Mutations in a minibinder against a Streptomycetaceae GNAT family N-acetyltransferase

The target is a GNAT family N-acetyltransferase from Streptomycetaceae, or possibly one domain of it. The site spans helices, strands and loops, and mixes aromatic and aliphatic side chains with charged ones. All structures and effects described here come from a prediction model, and real binding may differ.

Target sequence: MLAVDVRQALRDGRTVEESAARAWRFSARTVDQHGDFLLAFVDGGVCVGAFEIRGSRADDGSGGKYLFDLAPAGRFRWALGRRLPLPPGRNPARILTGQHLRQFLDAEPRRAFGTGQD

Starting binder, 70 residues: MTRRERREYDREFFEVGRELGFPPETIRKAHAAGENDGYVPRSESRIFMEAHFDLLERMDAKRAAKAAAQ

The predicted pose of the binder on its target:
């Protein structure tokens, strides 16, 4: 699955879904192999959105960026508020594979992130 | 993750899958989809990724219940 950093787009007033849908630098191979689900994260890798990728297209004007057609992935709401097991770094577009997914259970869920419990 | 920790994780994954009533092939495909090593065809990866996350959710719930009982 894919994971994208939506901090800046949220600060710009977009919704989580709008922010997650555009525009992310991935290779065509990455989108082909990992492009079924997308997690949106903010500071500290905290998950704030979970989506199914219903479709993808290369953005002709941005050279290697992708636009996604997203739907809510209600089955993945369990991931919301959890700190994603991302390696350290500043890359806003990430791939989650088996080694990361195995570490998902070690992440402590953050209580009611974004629900007024700040 | 050590080889021992990986074997214990995989054992738990398959045990939970059986408890959820998944057929053995479904559990194997769900496991493979999460590994994303090309074992599951892309046309099926969505369905088996969903199953993979169902298993993770159940594993998390079991671990939380076990911790609360201590």
């Amino acid at each position: 699955m894919l994971a994208v950093d939506v901090r800046q787009a949220l600060r710009d007033g977009r919704t989580v879904e709008e922010s997650a849908a555009r525009a992310w630098r991935f290779s065509a191979r990455t989108v082909d192999q990992h492009g079924d689900f997308l997690l949106a994260f903010v500071d500290g890798g905290v998950c704030v959105g979970a989506f199914e990728i219903r479709g993808s297209r290369a953005d002709d004007g941005s050279g290697g960026k992708y636009l996604f057609d997203l739907a809510p992935a209600g089955r993945f709401r369990w991931a919301l508020g959890r700190r994603l097991p991302l390696p350290p770094g500043r890359n806003p577009a990430r791939i989650l594979t088996g080694q990361h997914l195995r570490q998902f259970l070690d992440a402590e869920p953050r209580r009611a992130f974004g629900t007024g419990q700040d | 993750m050590t080889r021992r920790e990986r074997r214990e994780y995989d054992r738990e994954f398959f045990e939970v899958g059986r408890e959820l009533g998944f057929p053995p092939e479904t559990i194997r495909k769900a496991h493979a989809a999460g590994e994303n090593d090309g074992y599951v065809p892309r046309s099926e990866s969505r369905i088996f990724m969903e199953a993979h996350f169902d298993l993770l959710e159940r594993m998390d719930a079991k671990r939380a219940a076990k911790a609360a009982a201590q």

The binder initially lays its third helix across target Met1, Phe37, Phe76, Trp78, Leu101, Phe104 and Leu105. Each round mutates the parent sequence, meaning the best binder so far, and is judged against it.

Round 1. Leu56 to Phe is predicted to diminish binding sharply. The leucine, on helix 3, rests against target Trp78 and Leu105, whereas the variant cannot be placed reliably on the target. Both side chains are hydrophobic, so the rigid ring probably has the wrong size or shape.

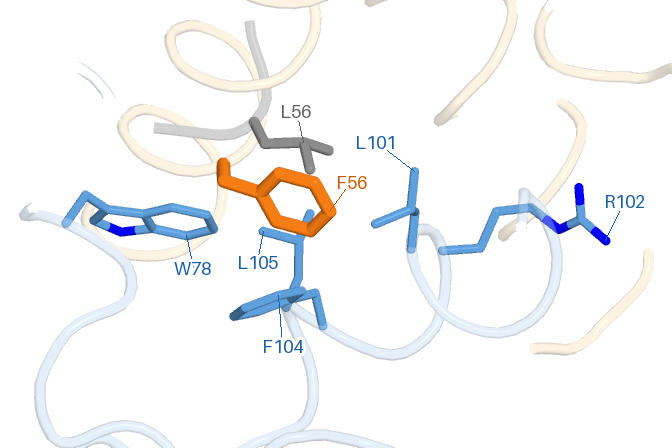
Leu56 to Phe overlaid on the parent pose, with the old side chain gray, the new one orange and target residues, including Trp78 and Leu105, blue. Here and below, any dashes link polar atoms that lie close in one sampled model; the description keeps to bonds found in a majority of the models.

Round 2. Asp60 to Val is also predicted to diminish binding greatly. One helical turn beyond Leu56, the aspartate hydrogen bonds to target Trp78 and forms a salt bridge with target Arg82. Valine can do neither, which may be why no dependable complex emerges.

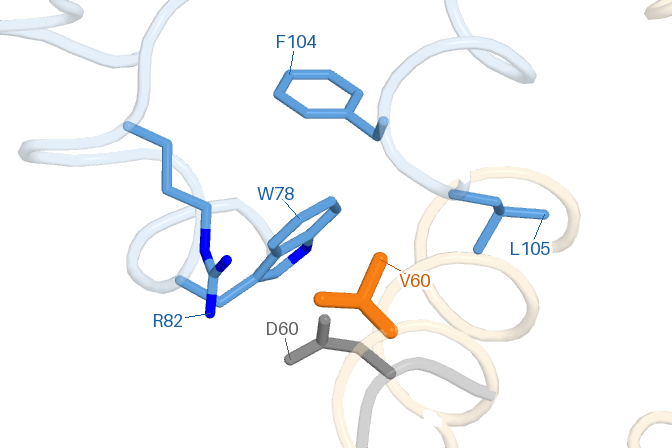
Asp60 to Val beside target Trp78 and Arg82.

Round 3. Together, His52 to Glu and Asp60 to Ala are predicted to diminish binding severely. The first puts a charge where helix 3 meets target Leu101, and the second removes the partner of target Arg82. Either could account for the uncertain docking.

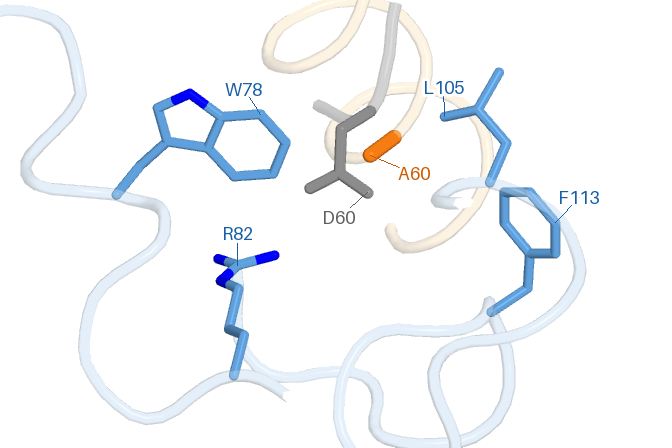
Asp60 to Ala near target Trp78, Arg82 and Leu105.

Round 4. Ser45 to Tyr, Arg46 to Val and Leu56 to Trp are predicted to diminish binding markedly. Ser45 has no consistent partner, but Arg46 lies against target Phe37 and pairs with target Glu52. The variant finds no convincing pose, plausibly through loss of that salt bridge or crowding at position 56.

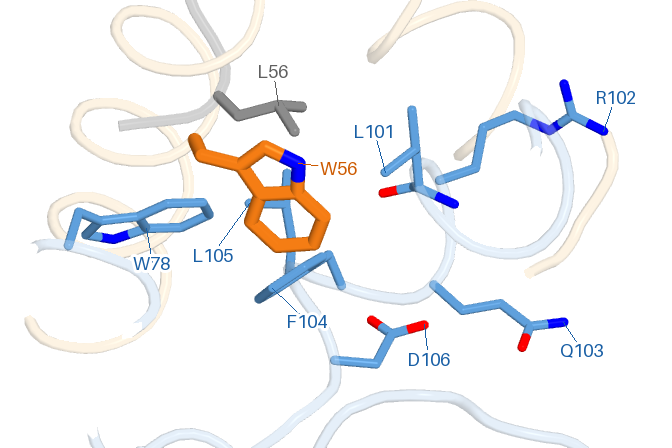
Leu56 to Trp overlaid on the parent pose, with target Trp78, Phe104 and Leu105.

Round 5. Glu50 to Met is predicted to boost binding, and the variant becomes the parent sequence. Both residues lie against target Arg75 from the middle of helix 3. Methionine may suit the arginine's aliphatic stem in this pose, but the unchanged contact does not explain the gain.

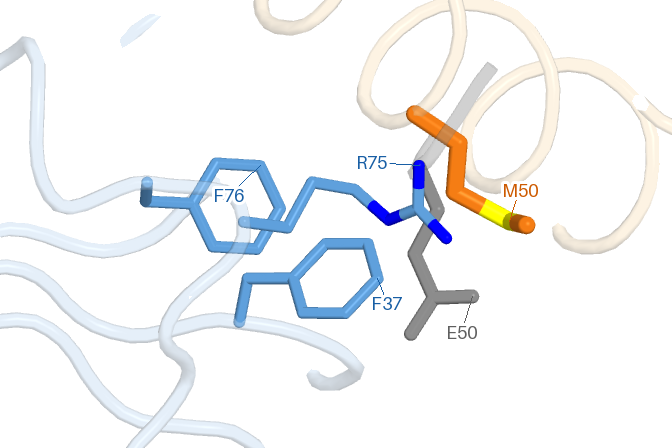
Glu50 to Met beside target Phe37, Arg75 and Phe76.

Round 6. Glu44 to Pro with Met49 to Thr is predicted to diminish binding steeply. Glu44 makes no lasting target contact, while Met49 sits among target Met1, Phe37 and Leu101. The variant has no reliable placement. Proline could disturb helix 3 and threonine offers less hydrophobic surface, but this round cannot separate the two.

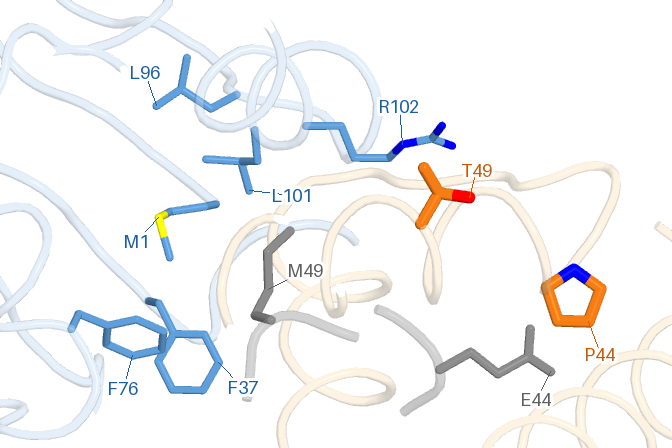
Met49 to Thr and Glu44 to Pro overlaid on the parent pose, with target Met1, Phe37 and Leu101.

Round 7. Glu35 to Asp leaves predicted binding essentially unchanged and is not retained. This loop residue keeps its salt bridge to target Arg102 and adds a hydrogen bond from its backbone to target Gln99. Either acid seems to serve in this setting.

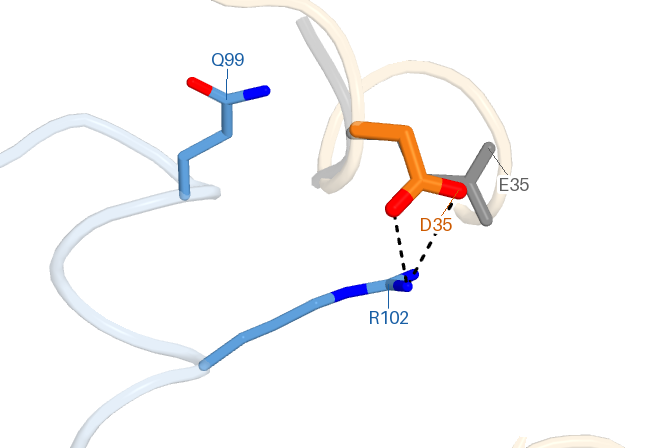
Glu35 to Asp with target Gln99 and Arg102.

Round 8. Arg42 to Thr plus Met49 to Val is predicted to diminish binding greatly. Early in helix 3, Arg42 pairs with target Asp36 and hydrogen bonds to the backbone of target Gly35. Threonine lacks that reach and charge, and valine shortens a hydrophobic contact, so both may contribute to the unresolved docking.

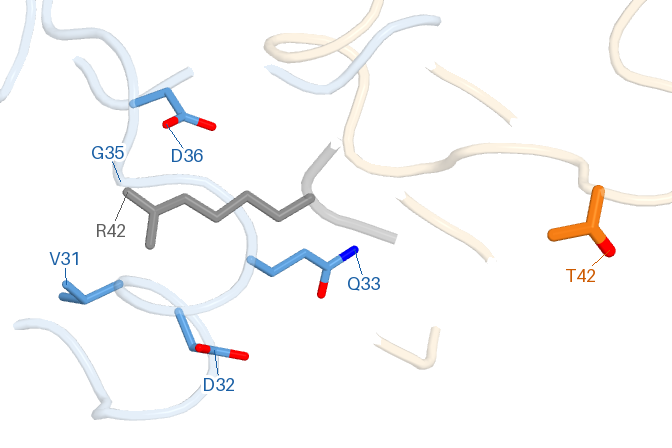
Arg42 to Thr overlaid on the parent pose, near target Asp32, Gly35 and Asp36.

Round 9. With Tyr39 to Val and Asp60 to Ser, binding is predicted to diminish sharply. Loop position 39 still touches target Gln33, and Ser60 still touches target Trp78, but the salt bridge to target Arg82 disappears. Binder Arg42 and Arg46 also lose theirs to target Asp36, suggesting that packing alone cannot replace these charge pairs.

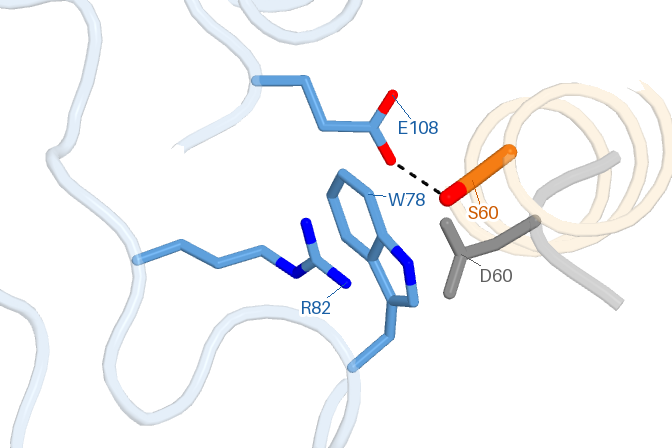
Asp60 to Ser beside target Trp78 and Arg82.

Round 10. Tyr9 to Trp, Asp37 to Ile and Tyr39 to Lys are predicted to diminish binding. Position 9, in helix 1, stays against target Leu105. In the loop, position 37 trades target Gln99 for His34 and Thr97, while position 39 lets go of target Gln33. The altered loop contacts may be responsible, though no mutation is isolated.

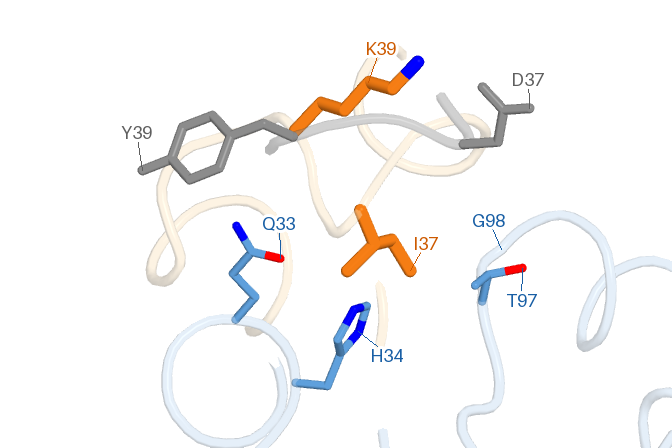
Asp37 to Ile and Tyr39 to Lys, with the parent overlaid on the new pose, near target Gln33, His34 and Thr97.

Round 11. Met50 to Gly is predicted to diminish binding severely. Glycine leaves no side chain to meet target Arg75 and tends to destabilize helices, either of which could explain why the binder no longer docks convincingly.

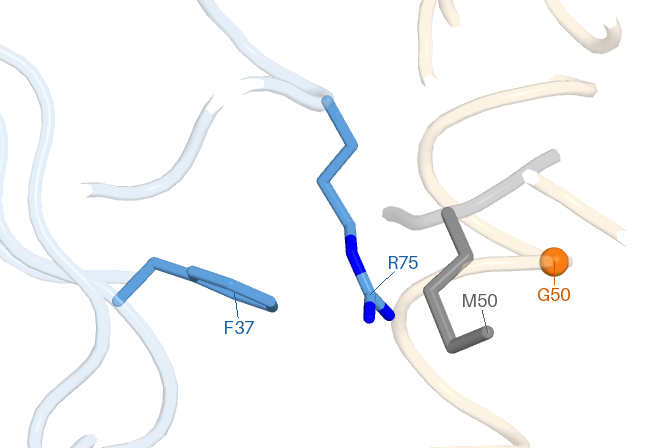
Met50 to Gly with target Phe37 and Arg75.

Round 12. Combining Arg42 to Pro, Met49 to Ile and Met50 to Asp is predicted to diminish binding greatly. The parent residues contact target Asp36, Phe37 and Arg75 respectively, and the variant yields no trustworthy pose. All three replacements favor a helix less, so the damage may involve the fold as well as the contacts.

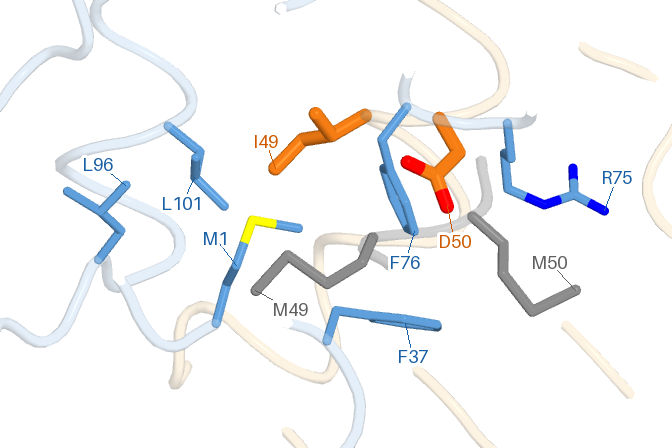
Met49 to Ile and Met50 to Asp overlaid on the parent pose, with target Met1, Phe37 and Arg75.

Round 13. Arg6 to Gln with Met49 to Thr is predicted to boost binding, and both enter the parent sequence. Arg6, in helix 1, sits near target Arg102, so neutral glutamine probably relieves repulsion despite making no regular contact itself. Thr49 keeps target Met1 and Phe37 and exchanges Leu101 for Phe76, while binder Ser45 gains hydrogen bonds to target His34 and the Gln33 backbone. Neither mutation can take sole credit, but threonine's acceptance here casts suspicion on the proline in round 6.

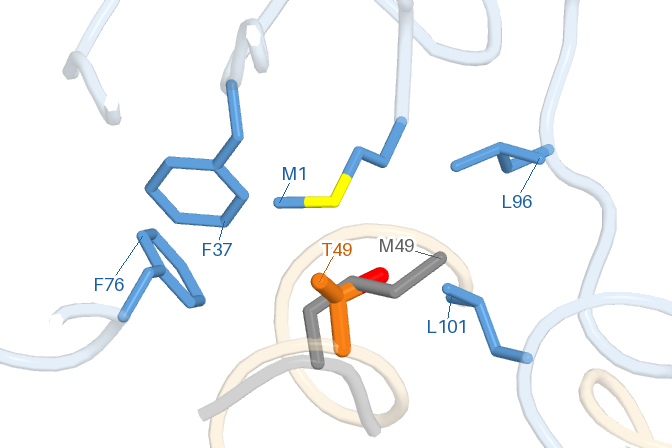
Met49 to Thr among target Met1, Phe37, Phe76 and Leu101.

Round 14. The reversion Met50 to Glu is predicted to diminish binding sharply. Methionine now touches target Phe37 as well as Arg75, and with glutamate the placement becomes uncertain. In line with round 5, this arrangement seems to prefer an uncharged side chain.

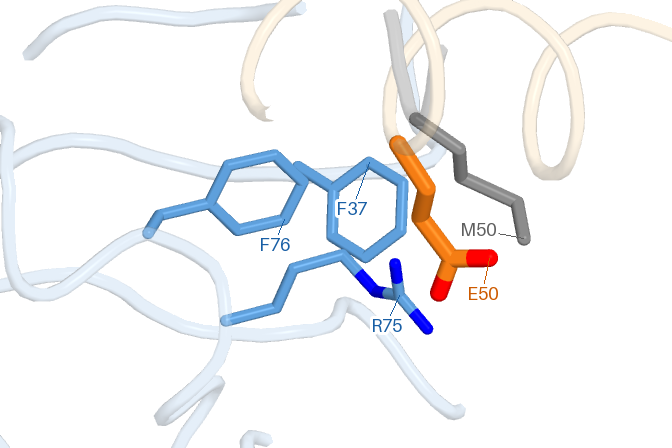
Met50 to Glu beside target Phe37, Arg75 and Phe76.

Round 15. Phe22 to Tyr, Glu35 to Asp and Met50 to Glu are together predicted to boost binding, giving a new parent sequence. The binder shifts on the target. Where Glu35 made only a backbone hydrogen bond to target Gln99, Asp35 bonds to target Thr97 and the backbone of Gly98 and Gln99, and pairs with Arg102. Glu50 keeps methionine's contacts, adds target Phe76 and forms a salt bridge with Arg75, which loop residue Tyr22 just brushes after Phe22 had no steady partner. The backbones of binder His31 and Ala33 also gain hydrogen bonds. Since Asp35 alone was neutral and Glu50 alone harmful, their value probably depends on the combination and the shifted pose.

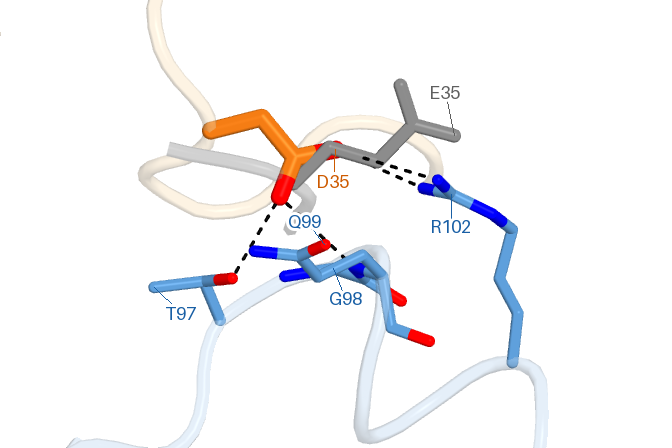
Glu35 to Asp, with the parent overlaid on the new pose, beside target Thr97, Gly98, Gln99 and Arg102.

Round 16. Ala32 to Leu, Leu56 to Phe and Glu57 to His are predicted to diminish binding greatly. Ala32, in helix 2, grazes target Gly98 and Arg102, while Leu56 and Glu57 both lean on target Trp78. No reliable complex results. Round 1 suggests that Phe56 could be enough to cause this.

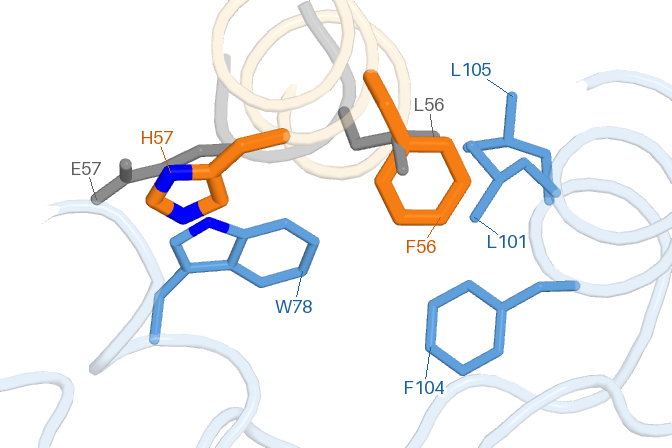
Leu56 to Phe and Glu57 to His near target Trp78, Phe104 and Leu105.

Round 17. With His31 to Tyr, Arg46 to Met and Leu56 to Tyr, binding is again predicted to diminish steeply. His31, in helix 2, lies against target Arg102, and Arg46 engages target Glu52 and the Ile53 backbone. Methionine cannot replace those polar bonds, and position 56 again receives a ring, but without a credible pose the blame cannot be apportioned.

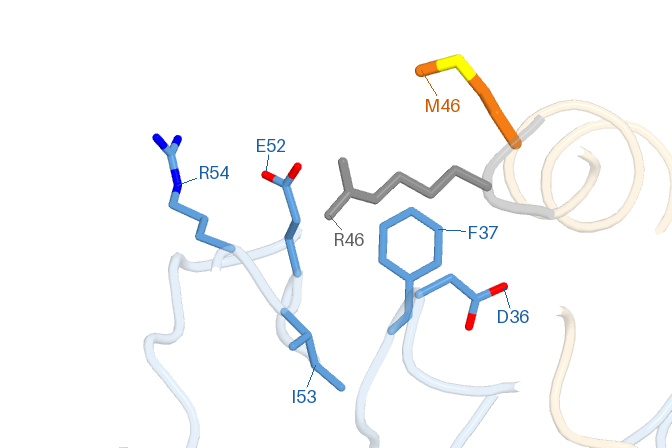
Arg46 to Met overlaid on the parent pose, with target Phe37, Glu52 and Ile53.

Round 18. Asp60 to Val, now in the current parent sequence, is predicted to diminish binding severely. Valine preserves the packing against target Trp78 and Leu105 but loses the hydrogen bond to Trp78 and the salt bridge to Arg82. Binder His31 and Ala33 lose their backbone bonds too. The carboxylate therefore seems to be what matters here.

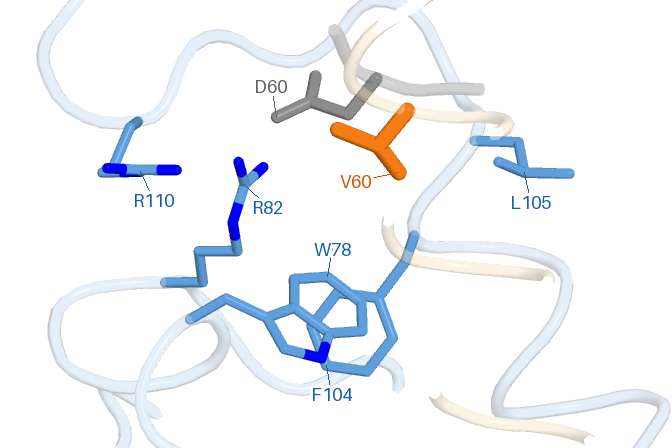
Asp60 to Val with target Trp78, Arg82 and Leu105.

Round 19. Asp35 to Thr is predicted to diminish binding greatly. The aspartate's network with target Thr97, Gly98, Gln99 and Arg102 shrinks to a glancing contact with Gly98. A neutral hydroxyl apparently cannot stand in for a carboxylate that accepts several hydrogen bonds while pairing with an arginine.

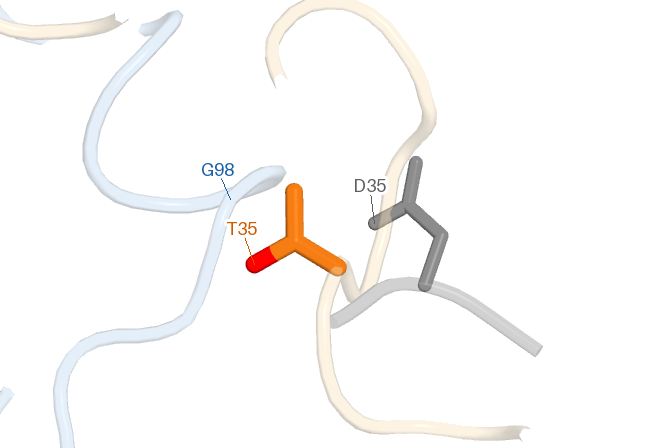
Asp35 to Thr, with the parent overlaid on the new pose, beside target Gly98.

The best design is that of round 15, which has a confidently modelled interface and is predicted to bind far better than the start. It carries Arg6 to Gln, Phe22 to Tyr, Glu35 to Asp and Met49 to Thr, with position 50 back at glutamate.

Final sequence: MTRREQREYDREFFEVGRELGYPPETIRKAHAAGDNDGYVPRSESRIFTEAHFDLLERMDAKRAAKAAAQ

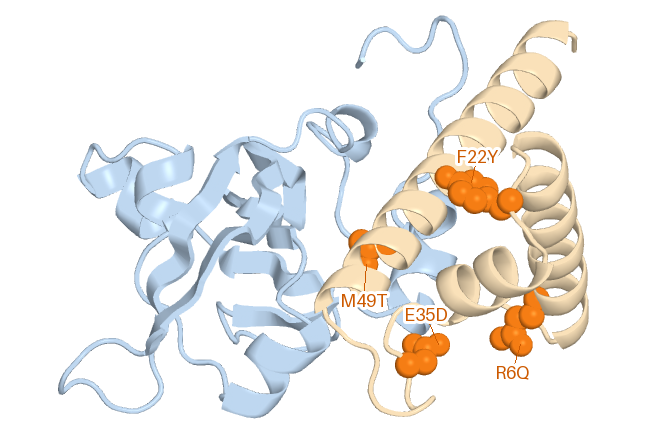
The final complex, with the target pale blue, the binder pale orange and side chains that differ from the start as orange spheres.

The predictions favor a helix laid across the target's hydrophobic patch and held by charge pairs around it. Binder Phe53, never varied here, sits at the center, with leucine at 56 against target Trp78 and Leu105, and threonine or methionine at 49. Around them, the favored pattern has Asp60 for target Trp78 and Arg82, Asp35 for target Thr97 to Gln99 and Arg102, and arginines at 42 and 46 near target Asp36 and Glu52, although those arginines were changed only in combinations. Position 50 depends on context, with methionine preferred in the earlier pose and glutamate pairing with target Arg75 in the final one. The predictions argue against aromatic rings at 56, loss of the acid at 35 or 60, glycine or proline within helix 3, and probably a positive charge near target Arg102.